# Mutating a nanobody against a RABD2a-like protein

The target is the ras-related protein RABD2a-like, from Comatulida.

Target sequence: MVSIANCPVLKIAVVGDPGVGKTTLLRKFMREDSTLMKSKFTDIQVKYVDRNGHKVKLEIRDTAGLERHRSLTRSYYQGVTSIIFMYDVNNRDSFDNLTKWNDQYTRNCRDPVNSQTLIVGNKRQLTNDTPAVPADTARNFANHLEADFIEVSTSNSFNIDECFFRLVDNFFETHSKRQPGHSSSRVDLNSRPKYKNGYCCL

Starting nanobody, numbered sequentially along the chain: EVQLVESGGGLVQAGGSLRLFCAASGFTVSEHSMAWLRQAPGKRREWVALIFIGGLTIYADSVKDRFTISRDNAKNTVSLQMNSLKPEDTAIYFCARKDRGGGPLWGQGTQVTVSS

Co-folded model of the target and the binder:
Amino acid sequence: MVSIANCPVLKIAVVGDPGVGKTTLLRKFMREDSTLMKSKFTDIQVKYVDRNGHKVKLEIRDTAGLERHRSLTRSYYQGVTSIIFMYDVNNRDSFDNLTKWNDQYTRNCRDPVNSQTLIVGNKRQLTNDTPAVPADTARNFANHLEADFIEVSTSNSFNIDECFFRLVDNFFETHSKRQPGHSSSRVDLNSRPKYKNGYCCL
Amino acid sequence: EVQLVESGGGLVQAGGSLRLFCAASGFTVSEHSMAWLRQAPGKRREWVALIFIGGLTIYADSVKDRFTISRDNAKNTVSLQMNSLKPEDTAIYFCARKDRGGGPLWGQGTQVTVSS
């Protein structure tokens, strides 16, 4: 029997060039959840999701305002276990800059071995035109980072939930392979009491 | 069944060198990012080195230029060459496979002790 106090927490950051759709992605994801009323005006948005019988708390950092004020630093990435690198499929520079975003994250991530990465290509306008960044190009880039890849459309609300569910699903696939009666590896990797909430025994 | 078995640990004098090995079974090391982590007594487990699927390597600042991670695809092994060892490198060293979802799979570890 799993209590709410044992609910896993995924700490997610969404990064990428200005104008690729980061704020819209987050806004549309949070709007479709009945728990949105508990979110405050902070750089962290909170949503609970239920995937395959497991309740998961998502803590999502909103970076839109922070990019203007300073470089993302180690303090910003503290505790982040899941990173979304977002680009616009019709803006090749935003894709090429993912290398710079990955370098910044890797240099500031305390524990790159325990993090997961998702590459998100945003179709801001759905057209029949060939995108500036073909999906196979982005998938190959993602594979080199052992990252997952998905395309979304913030304008058409396509795959909005799915990109966050991919992170949750990948997390459970990995952690469900641990010994069910012995959760020491999950606790040992991230065990440091910083917050007293439903997952305080990390 | 997926397994990682570390070996090569032992006692070594400060300034010395040691090479750790990690034998993998149940999967192909070249299809995953692989890592070494370490845990000193009373301390939190920390990452040491990571080799991405494409061969790019990154290292923790504390071991940069002294340690080298590599793979042998023919033997399905990962190794860690440790040079210029210091007493603060004393720890249990774990081989790890990085999974897409975070939270790596670890072996049992091998003890490295660096005497002053």
């Amino acid at each position: 029997m799993v209590s709410i106090a044992n609910c896993p927490v995924l700490k997610i950051a969404v990064v990428g060039d200005p104008g690729v759709g980061k704020t819209t992605l987050l806004r549309k994801f949070m709007r479709e959840d009945s728990t949105l009323m508990k979110s405050k005006f902070t750089d962290i948005q909170v949503k609970y999701v239920d995937r395959n019988g497991h309740k998961v708390k998502l803590e999502i950092r909103d970076t839109a305002g922070l990019e203007r004020h300073r470089s993302l630093t180690r303090s910003y990435y503290q505790g982040v276990t899941s990173i979304i690198f977002m680009y616009d499929v019709n803006n090749r520079d935003s894709f090429d800059n993912l290398t710079k975003w990955n370098d910044q994250y890797t240099r500031n991530c305390r524990d790159p071995v325990n993090s997961q990465t998702l590459i998100v290509g945003n179709k801001r306008q759905l057209t029949n035109d060939t995108p500036a960044v073909p999906a196979d190009t982005a998938r190959n880039f993602a594979n080199h980072l052992e990252a997952d890849f998905i395309e979304v459309s913030t304008s058409n609300s396509f795959n909005i939930d799915e990109c966050f569910f991919r992170l949750v699903d990948n997390f459970f696939e990995t952690h469900s392979k641990r010994q069910p009666g012995h959760s020491s590896s999950r606790v040992d990797l991230n065990s440091r009491p910083k917050y007293k909430n439903g997952y305080c025994c990390l | 069944e997926v397994q990682l078995v570390e070996s090569g640990g032992g006692l070594v004098q400060a300034g010395g060198s040691l090479r750790l090995f990690c034998a993998a079974s149940g999967f192909t090391v070249s299809e995953h990012s692989m890592a070494w982590l370490r845990q000193a007594p009373g301390k939190r487990r920390e990452w040491v080195a990571l080799i991405f699927i494409g061969g790019l390597t990154i290292y923790a600042d504390s071991v940069k230029d002294r340690f080298t991670i590599s793979r042998d695809n023919a033997k399905n092994t990962v190794s860690l060459q440790m040079n210029s060892l210091k007493p603060e490198d004393t720890a249990i060293y774990f081989c790890a496979r990085k999974d897409r979802g975070g939270g790596p799979l670890w072996g049992q570890g091998t003890q490295v002790t660096v005497s002053s």

Every structure here is computed, and every verdict on binding comes from those models rather than from measurement.

## Round 1: A35L and F52N

In the nanobody's CDR1, A35 rests against the target's V113, while F52 in CDR2 only grazes the target's H144 and L145. They become leucine and asparagine.

Predicted binding is weaker, so the starting sequence remains the working design. The variant has no reliable pose. Leucine may crowd V113, or asparagine may suit L145 less well than a hydrophobic ring, but the two effects cannot be separated.

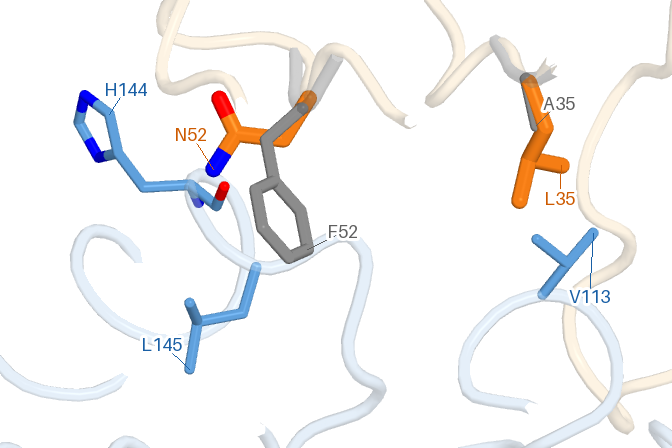
A35L and F52N, laid onto the earlier pose near V113, H144 and L145, with old side chains in gray, new ones in orange and target residues in blue. The close-ups each come from a single predicted structure, whose polar contacts are dashed; a bond that most other predictions lack is treated as absent in the text.

## Round 2: G54R and G102Y

Two glycines gain large side chains. G54 in CDR2 brushes the target's H144, and G102 in CDR3 lightly touches its N114, S115, Q116, T174 and H175.

The pair is predicted to bind much worse and is dropped. No dependable pose emerges. Tyrosine might not fit the close surroundings of position 102, though the arginine could also be responsible.

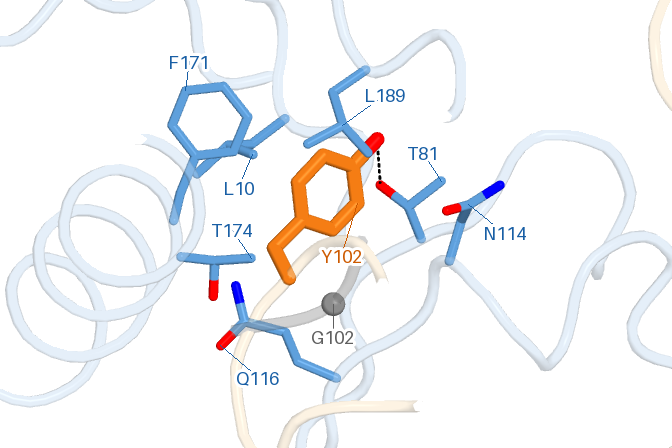
G102Y, with target residues including N114, Q116, F171 and T174.

## Round 3: R100Y

R100 in CDR3 forms a salt bridge with the target's D148 and lies against N170.

Tyrosine here is expected to reduce affinity sharply, and the model cannot place the nanobody with confidence. A likely reason is the loss of a flexible, positive side chain beside the acidic E146 and D148. Arginine stays.

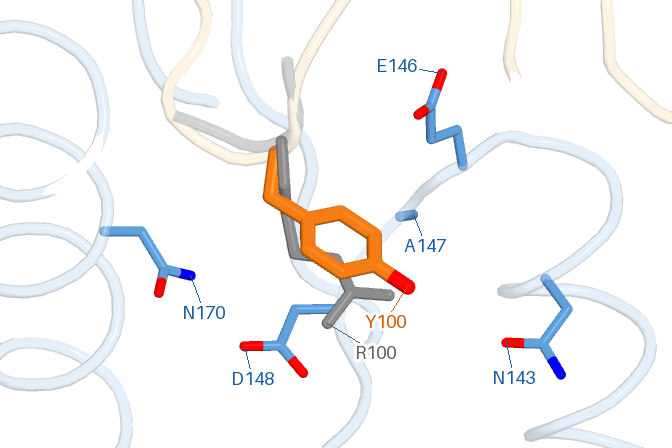
R100Y, with the target's N143, E146, A147, D148 and N170.

## Round 4: R100N and G101S

Asparagine replaces R100, the partner of the target's D148. Serine replaces G101, whose backbone hydrogen-bonds to the target's T174.

Predicted affinity is far lower, with no trustworthy pose, and neither mutation is kept. Asparagine is short and uncharged, so it cannot form a salt bridge. Serine may also restrict the loop's shape.

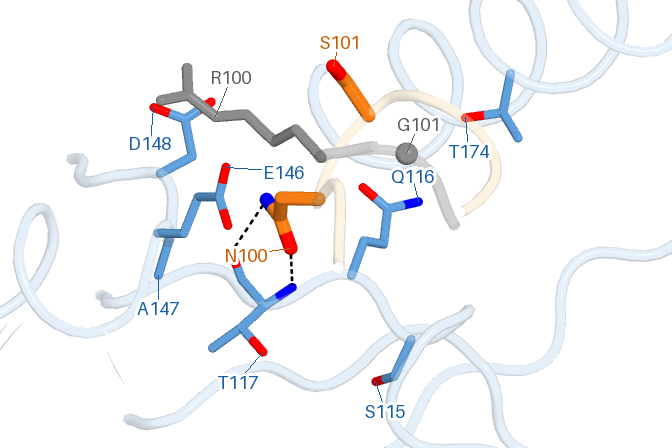
R100N and G101S, with target residues including Q116, E146, D148 and T174.

## Round 5: S33H and R100D

S33 in CDR1 hydrogen-bonds to the target's E146 through both backbone and side chain. It becomes histidine, while aspartate reverses the charge that R100 presents to D148.

Predicted binding is much weaker, and the starting design stands. The pose is uncertain. Repulsion between aspartate and the acidic patch is plausible, but so is crowding by histidine.

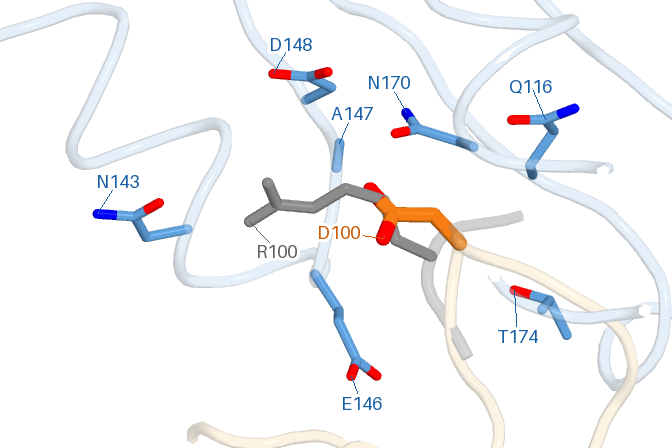
R100D, laid onto the earlier pose near the target's E146, A147, D148 and N170.

## Round 6: R100K and G103H

Lysine replaces R100, with its contacts to the target's D148 and N170. Histidine replaces G103 in CDR3, whose backbone hydrogen-bonds to the target's N114 and R178.

Together they are expected to enhance affinity, and this becomes the working design. K100 lies against E146 and A147, without the D148 salt bridge. The nanobody's H103 nestles against F171 and H175, hydrogen-bonding to the backbone of F171 and to H175, while G101 loses its bond to T174. Keeping a positive charge while reaching new surface may explain the gain, but neither mutation can claim it alone.

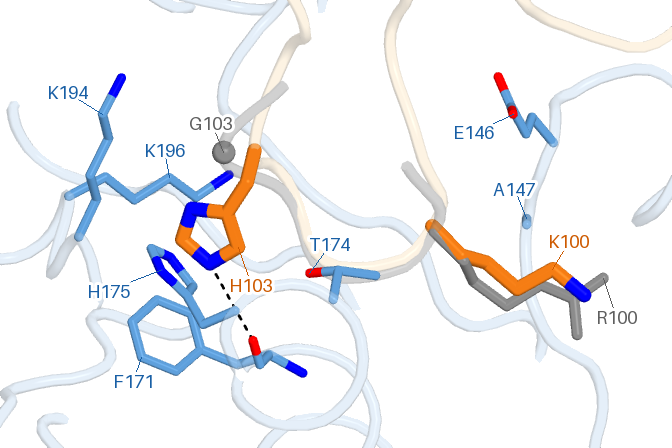
R100K and G103H, with target residues including E146, A147, F171 and H175.

## Round 7: S33H

This time histidine is introduced alone at S33, which sits snugly against the target's E146 and hydrogen-bonds to it.

The variant is predicted to bind far worse than the working design and has no convincing pose. The ring is probably too large for this spot, so serine stays. This also means round 5 cannot be blamed on aspartate alone.

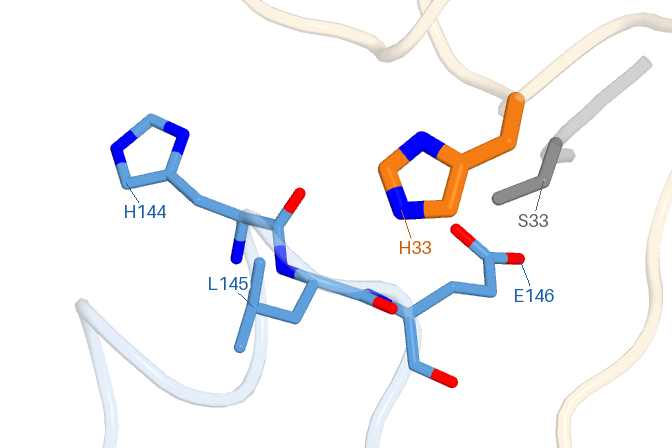
S33H, with the target's H144, L145 and E146.

## Round 8: K100G

Glycine removes the K100 side chain, which runs along the target's E146 and A147.

Predicted affinity falls steeply, no reliable pose is found, and lysine is retained. Every variant without arginine or lysine here has fared poorly, suggesting that the acidic patch favors a long, positive partner.

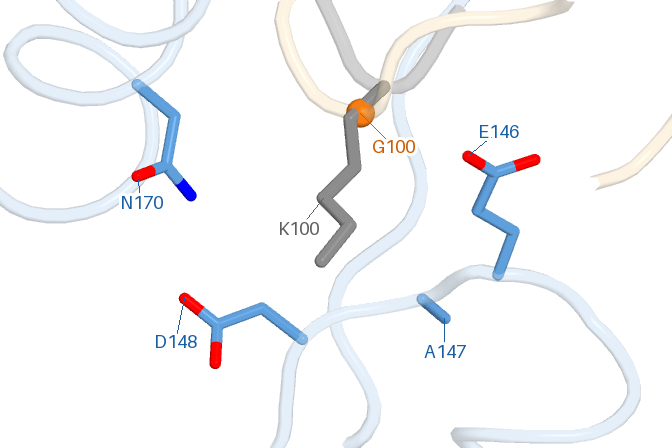
K100G, with the target's E146, A147, D148 and N170.

## Round 9: P104V

P104 in CDR3 leans on the target's V113 and N114.

With valine, predicted binding is weaker, so proline stays. The pose shifts: V104 keeps V113, loses N114 and makes a backbone hydrogen bond to S185. The nanobody's L37 leaves V113, although W47, L50 and I58 gain contacts along the target's R110–V113 loop. Proline's rigidity may help hold CDR3 in a useful shape.

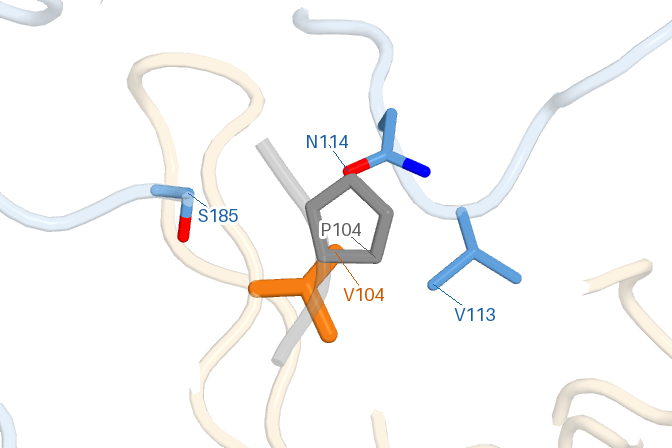
P104V, with the target's V113, N114 and S185.

## Round 10: L56I

L56 in CDR2 just skims the target's N102. Isoleucine is the same size but branches nearer the backbone.

Predicted affinity is essentially unchanged, and the mutation is not adopted. I56 has no lasting target contact, and a shift in pose brings the nanobody's W47 against T106. There seems to be little direct contact to lose here.

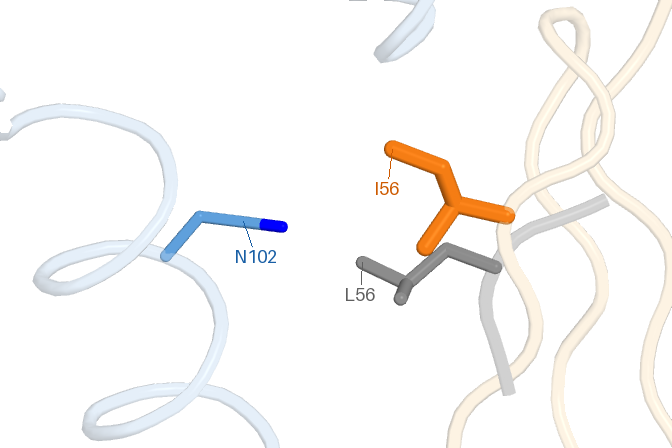
L56I, with the target's N102.

## Round 11: K98R

K98 in CDR3 lies against the target's V113 and hydrogen-bonds to the backbone of S115.

Arginine is expected to reduce affinity, so lysine remains. R98 hydrogen-bonds to the backbones of P112, S115 and L145, and the nanobody's H32 gains contact with E146, but the packing against V113 is gone. The slimmer lysine may fit better, and the added bonds may not repay the cost of burying arginine's broad, charged tip.

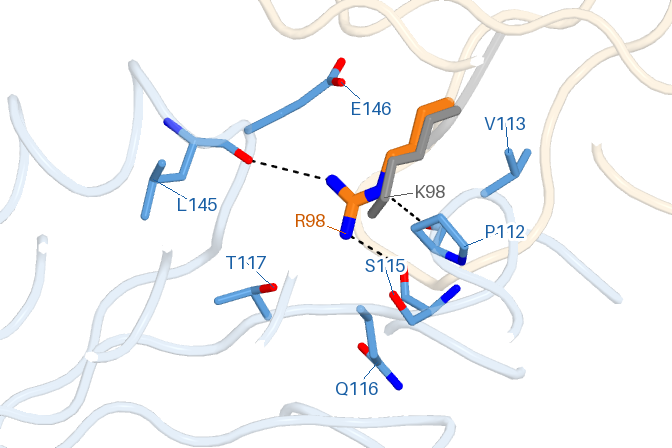
K98R, with target residues including P112, V113, S115 and L145.

## Round 12: G54W

In the working design, G54 makes a backbone-to-backbone hydrogen bond with the target's H144. It becomes tryptophan.

Predicted binding is about the same, and glycine stays. W54 covers H144 and L145 in a shifted pose, and the nanobody's W47 and L50 gain contacts on the R110–V113 loop. However, the backbone bond disappears, as do H32's bond to E146 and F52's contact with L145. There is room for bulk, but gains and losses appear to cancel.

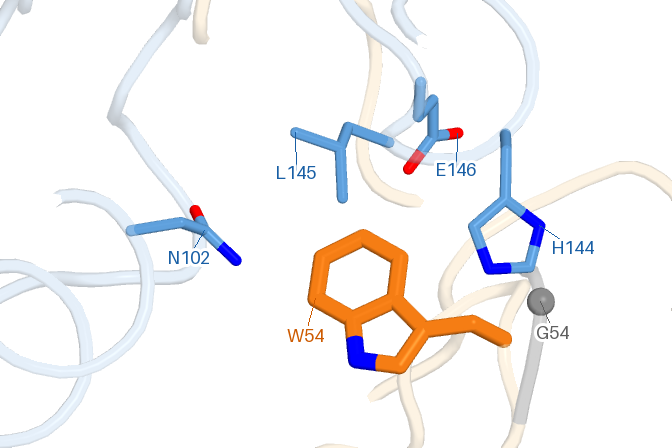
G54W, with the target's N102, H144, L145 and E146.

## Round 13: I53P

I53 in CDR2 touches the target's H144 and E146 and shares a backbone hydrogen bond with H144.

The proline variant is predicted to bind better and becomes the working design. P53 keeps the packing against both residues but loses that bond. As the pose shifts, the nanobody's W47 hydrogen-bonds to the backbone of R110, L50 meets V113, and I58 meets P112. Its R44 also moves away from the like-charged R110. Proline may stiffen CDR2 in a shape that seats the nanobody more comfortably.

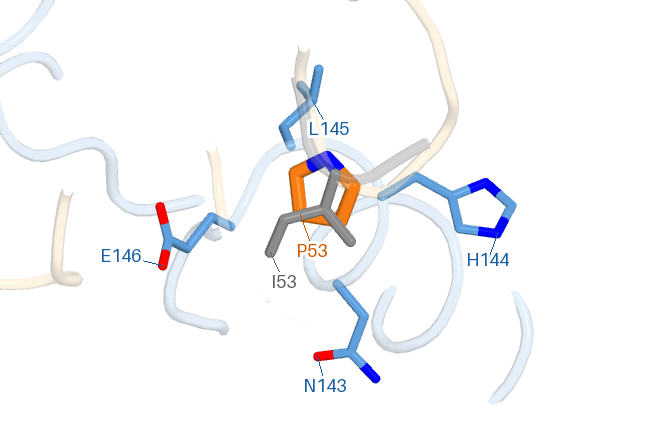
I53P, with the target's N143, H144, L145 and E146.

## Round 14: H103P

The nanobody's H103 rests against the target's F171, T174 and H175, with hydrogen bonds to H175 and the backbone of F171.

Proline gives lower predicted affinity and is set aside. P103 touches H175 and R186 and makes a backbone hydrogen bond to R178. The nanobody's W106 gains S185, while P104 loses N114. The new contacts probably fail to replace histidine's grip on F171 and H175, since proline's side chain cannot hydrogen-bond.

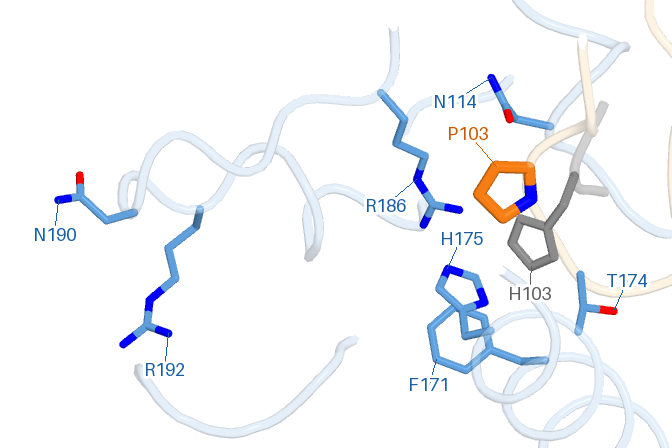
H103P, with target residues including F171, T174, H175 and R186.

## Round 15: L56V

L56, still in only faint contact with the target's N102, is shortened to valine.

Predicted binding is weaker, and leucine is kept. V56 makes no steady contact, but neither did the tolerated isoleucine, so local contacts do not explain the difference. The shifted pose may matter: W47, L50 and I58 lose the contacts gained in round 13, and R44 returns toward the target's R110, despite new packing by H32 and K98.

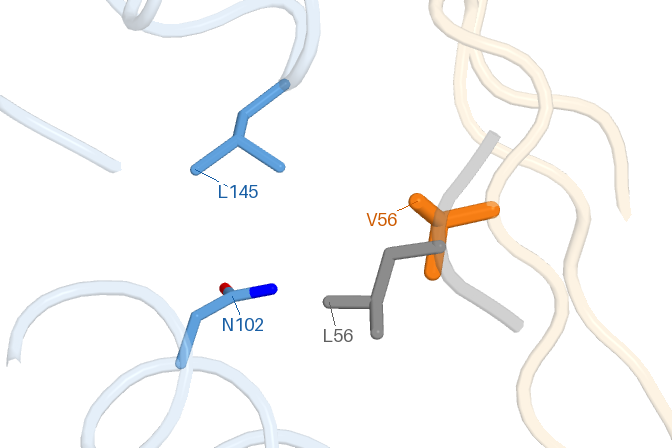
L56V, with the target's N102 and L145.

## Round 16: S33A

Alanine removes the hydroxyl from S33, whose side chain and backbone both hydrogen-bond to the target's E146.

Predicted affinity holds about level, and the working design keeps serine. A33 preserves the backbone bond and sits against E146. Given the histidine result, small size seems to matter more than the hydroxyl.

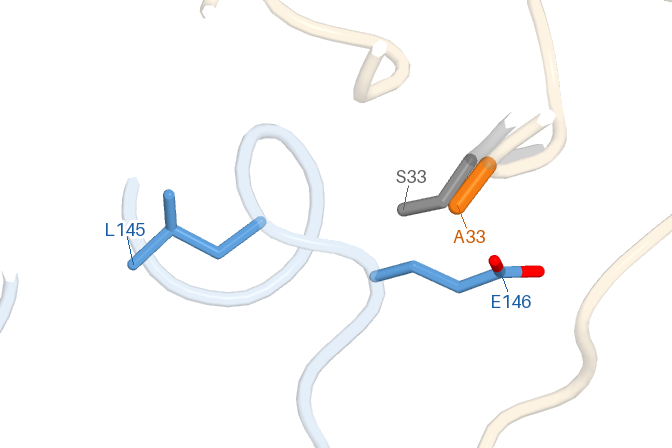
S33A, with the target's L145 and E146.

## Round 17: I58Y

I58 in CDR2 lies against the target's T106 and P112.

Tyrosine is expected to enhance affinity and is carried forward. Y58 stretches along the helix bearing D103, T106 and R107 and hydrogen-bonds to D103. The pose shifts, and the nanobody's H32 gains packing against E146. There are costs: W47 loses its bond to R110, L50 leaves V113, the nanobody's H103 leaves T174, and R44 approaches R110 again. A broad ring with a polar tip probably suits this polar helix well enough to outweigh them.

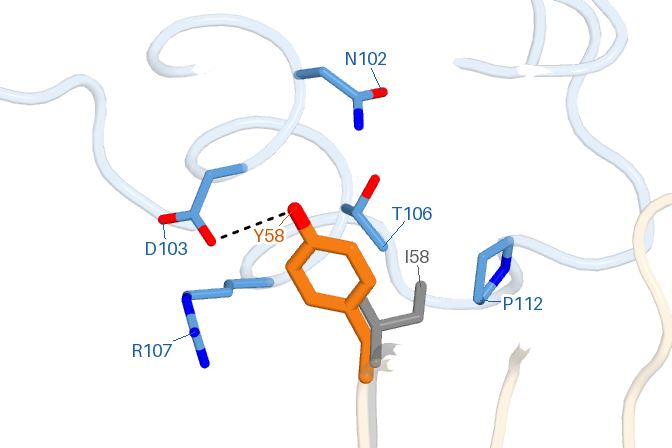
I58Y, with the target's N102, D103, T106, R107 and P112.

## The final design

The best design carries I53P, I58Y, R100K and G103H. It is predicted to bind far better than the starting nanobody, and its modelled interface is confident.

Final sequence: EVQLVESGGGLVQAGGSLRLFCAASGFTVSEHSMAWLRQAPGKRREWVALIFPGGLTYYADSVKDRFTISRDNAKNTVSLQMNSLKPEDTAIYFCARKDKGGHPLWGQGTQVTVSS

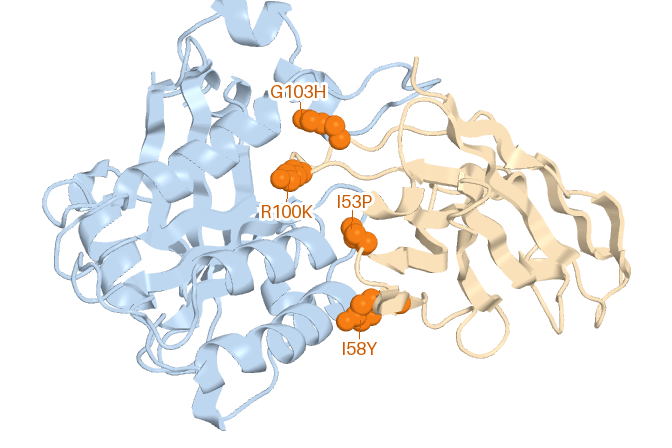
The final complex, with the target in pale blue, the nanobody in pale orange and the side chains that differ from the start as orange spheres.

## What this target wants

Around the target's H144–D148 stretch, the predictions favor a long, positive side chain at nanobody position 100, a small residue at 33 and proline at 53. H32 and S33 hydrogen-bond to E146, while F52 covers L145 and G54 bonds to the backbone of H144.

The target's P112–S115 loop is met by hydrophobic packing from the nanobody's L37, W47, L50 and P104, together with K98. The predictions prefer lysine to arginine at 98 and proline to valine at 104. On either side, they favor rings that can also hydrogen-bond: tyrosine at 58 against the target's D103, T106 and R107, and histidine at 103 against F171.

The models argue against neutral or acidic residues at 100, histidine at 33, proline at 103 and valine at 56. The paired mutations A35L with F52N and G54R with G102Y are also disfavored, though the responsible member of each is unknown. Extra bulk at 54 and extra hydrogen bonds at 98 bring no predicted gain, so a new contact is best weighed against what it displaces.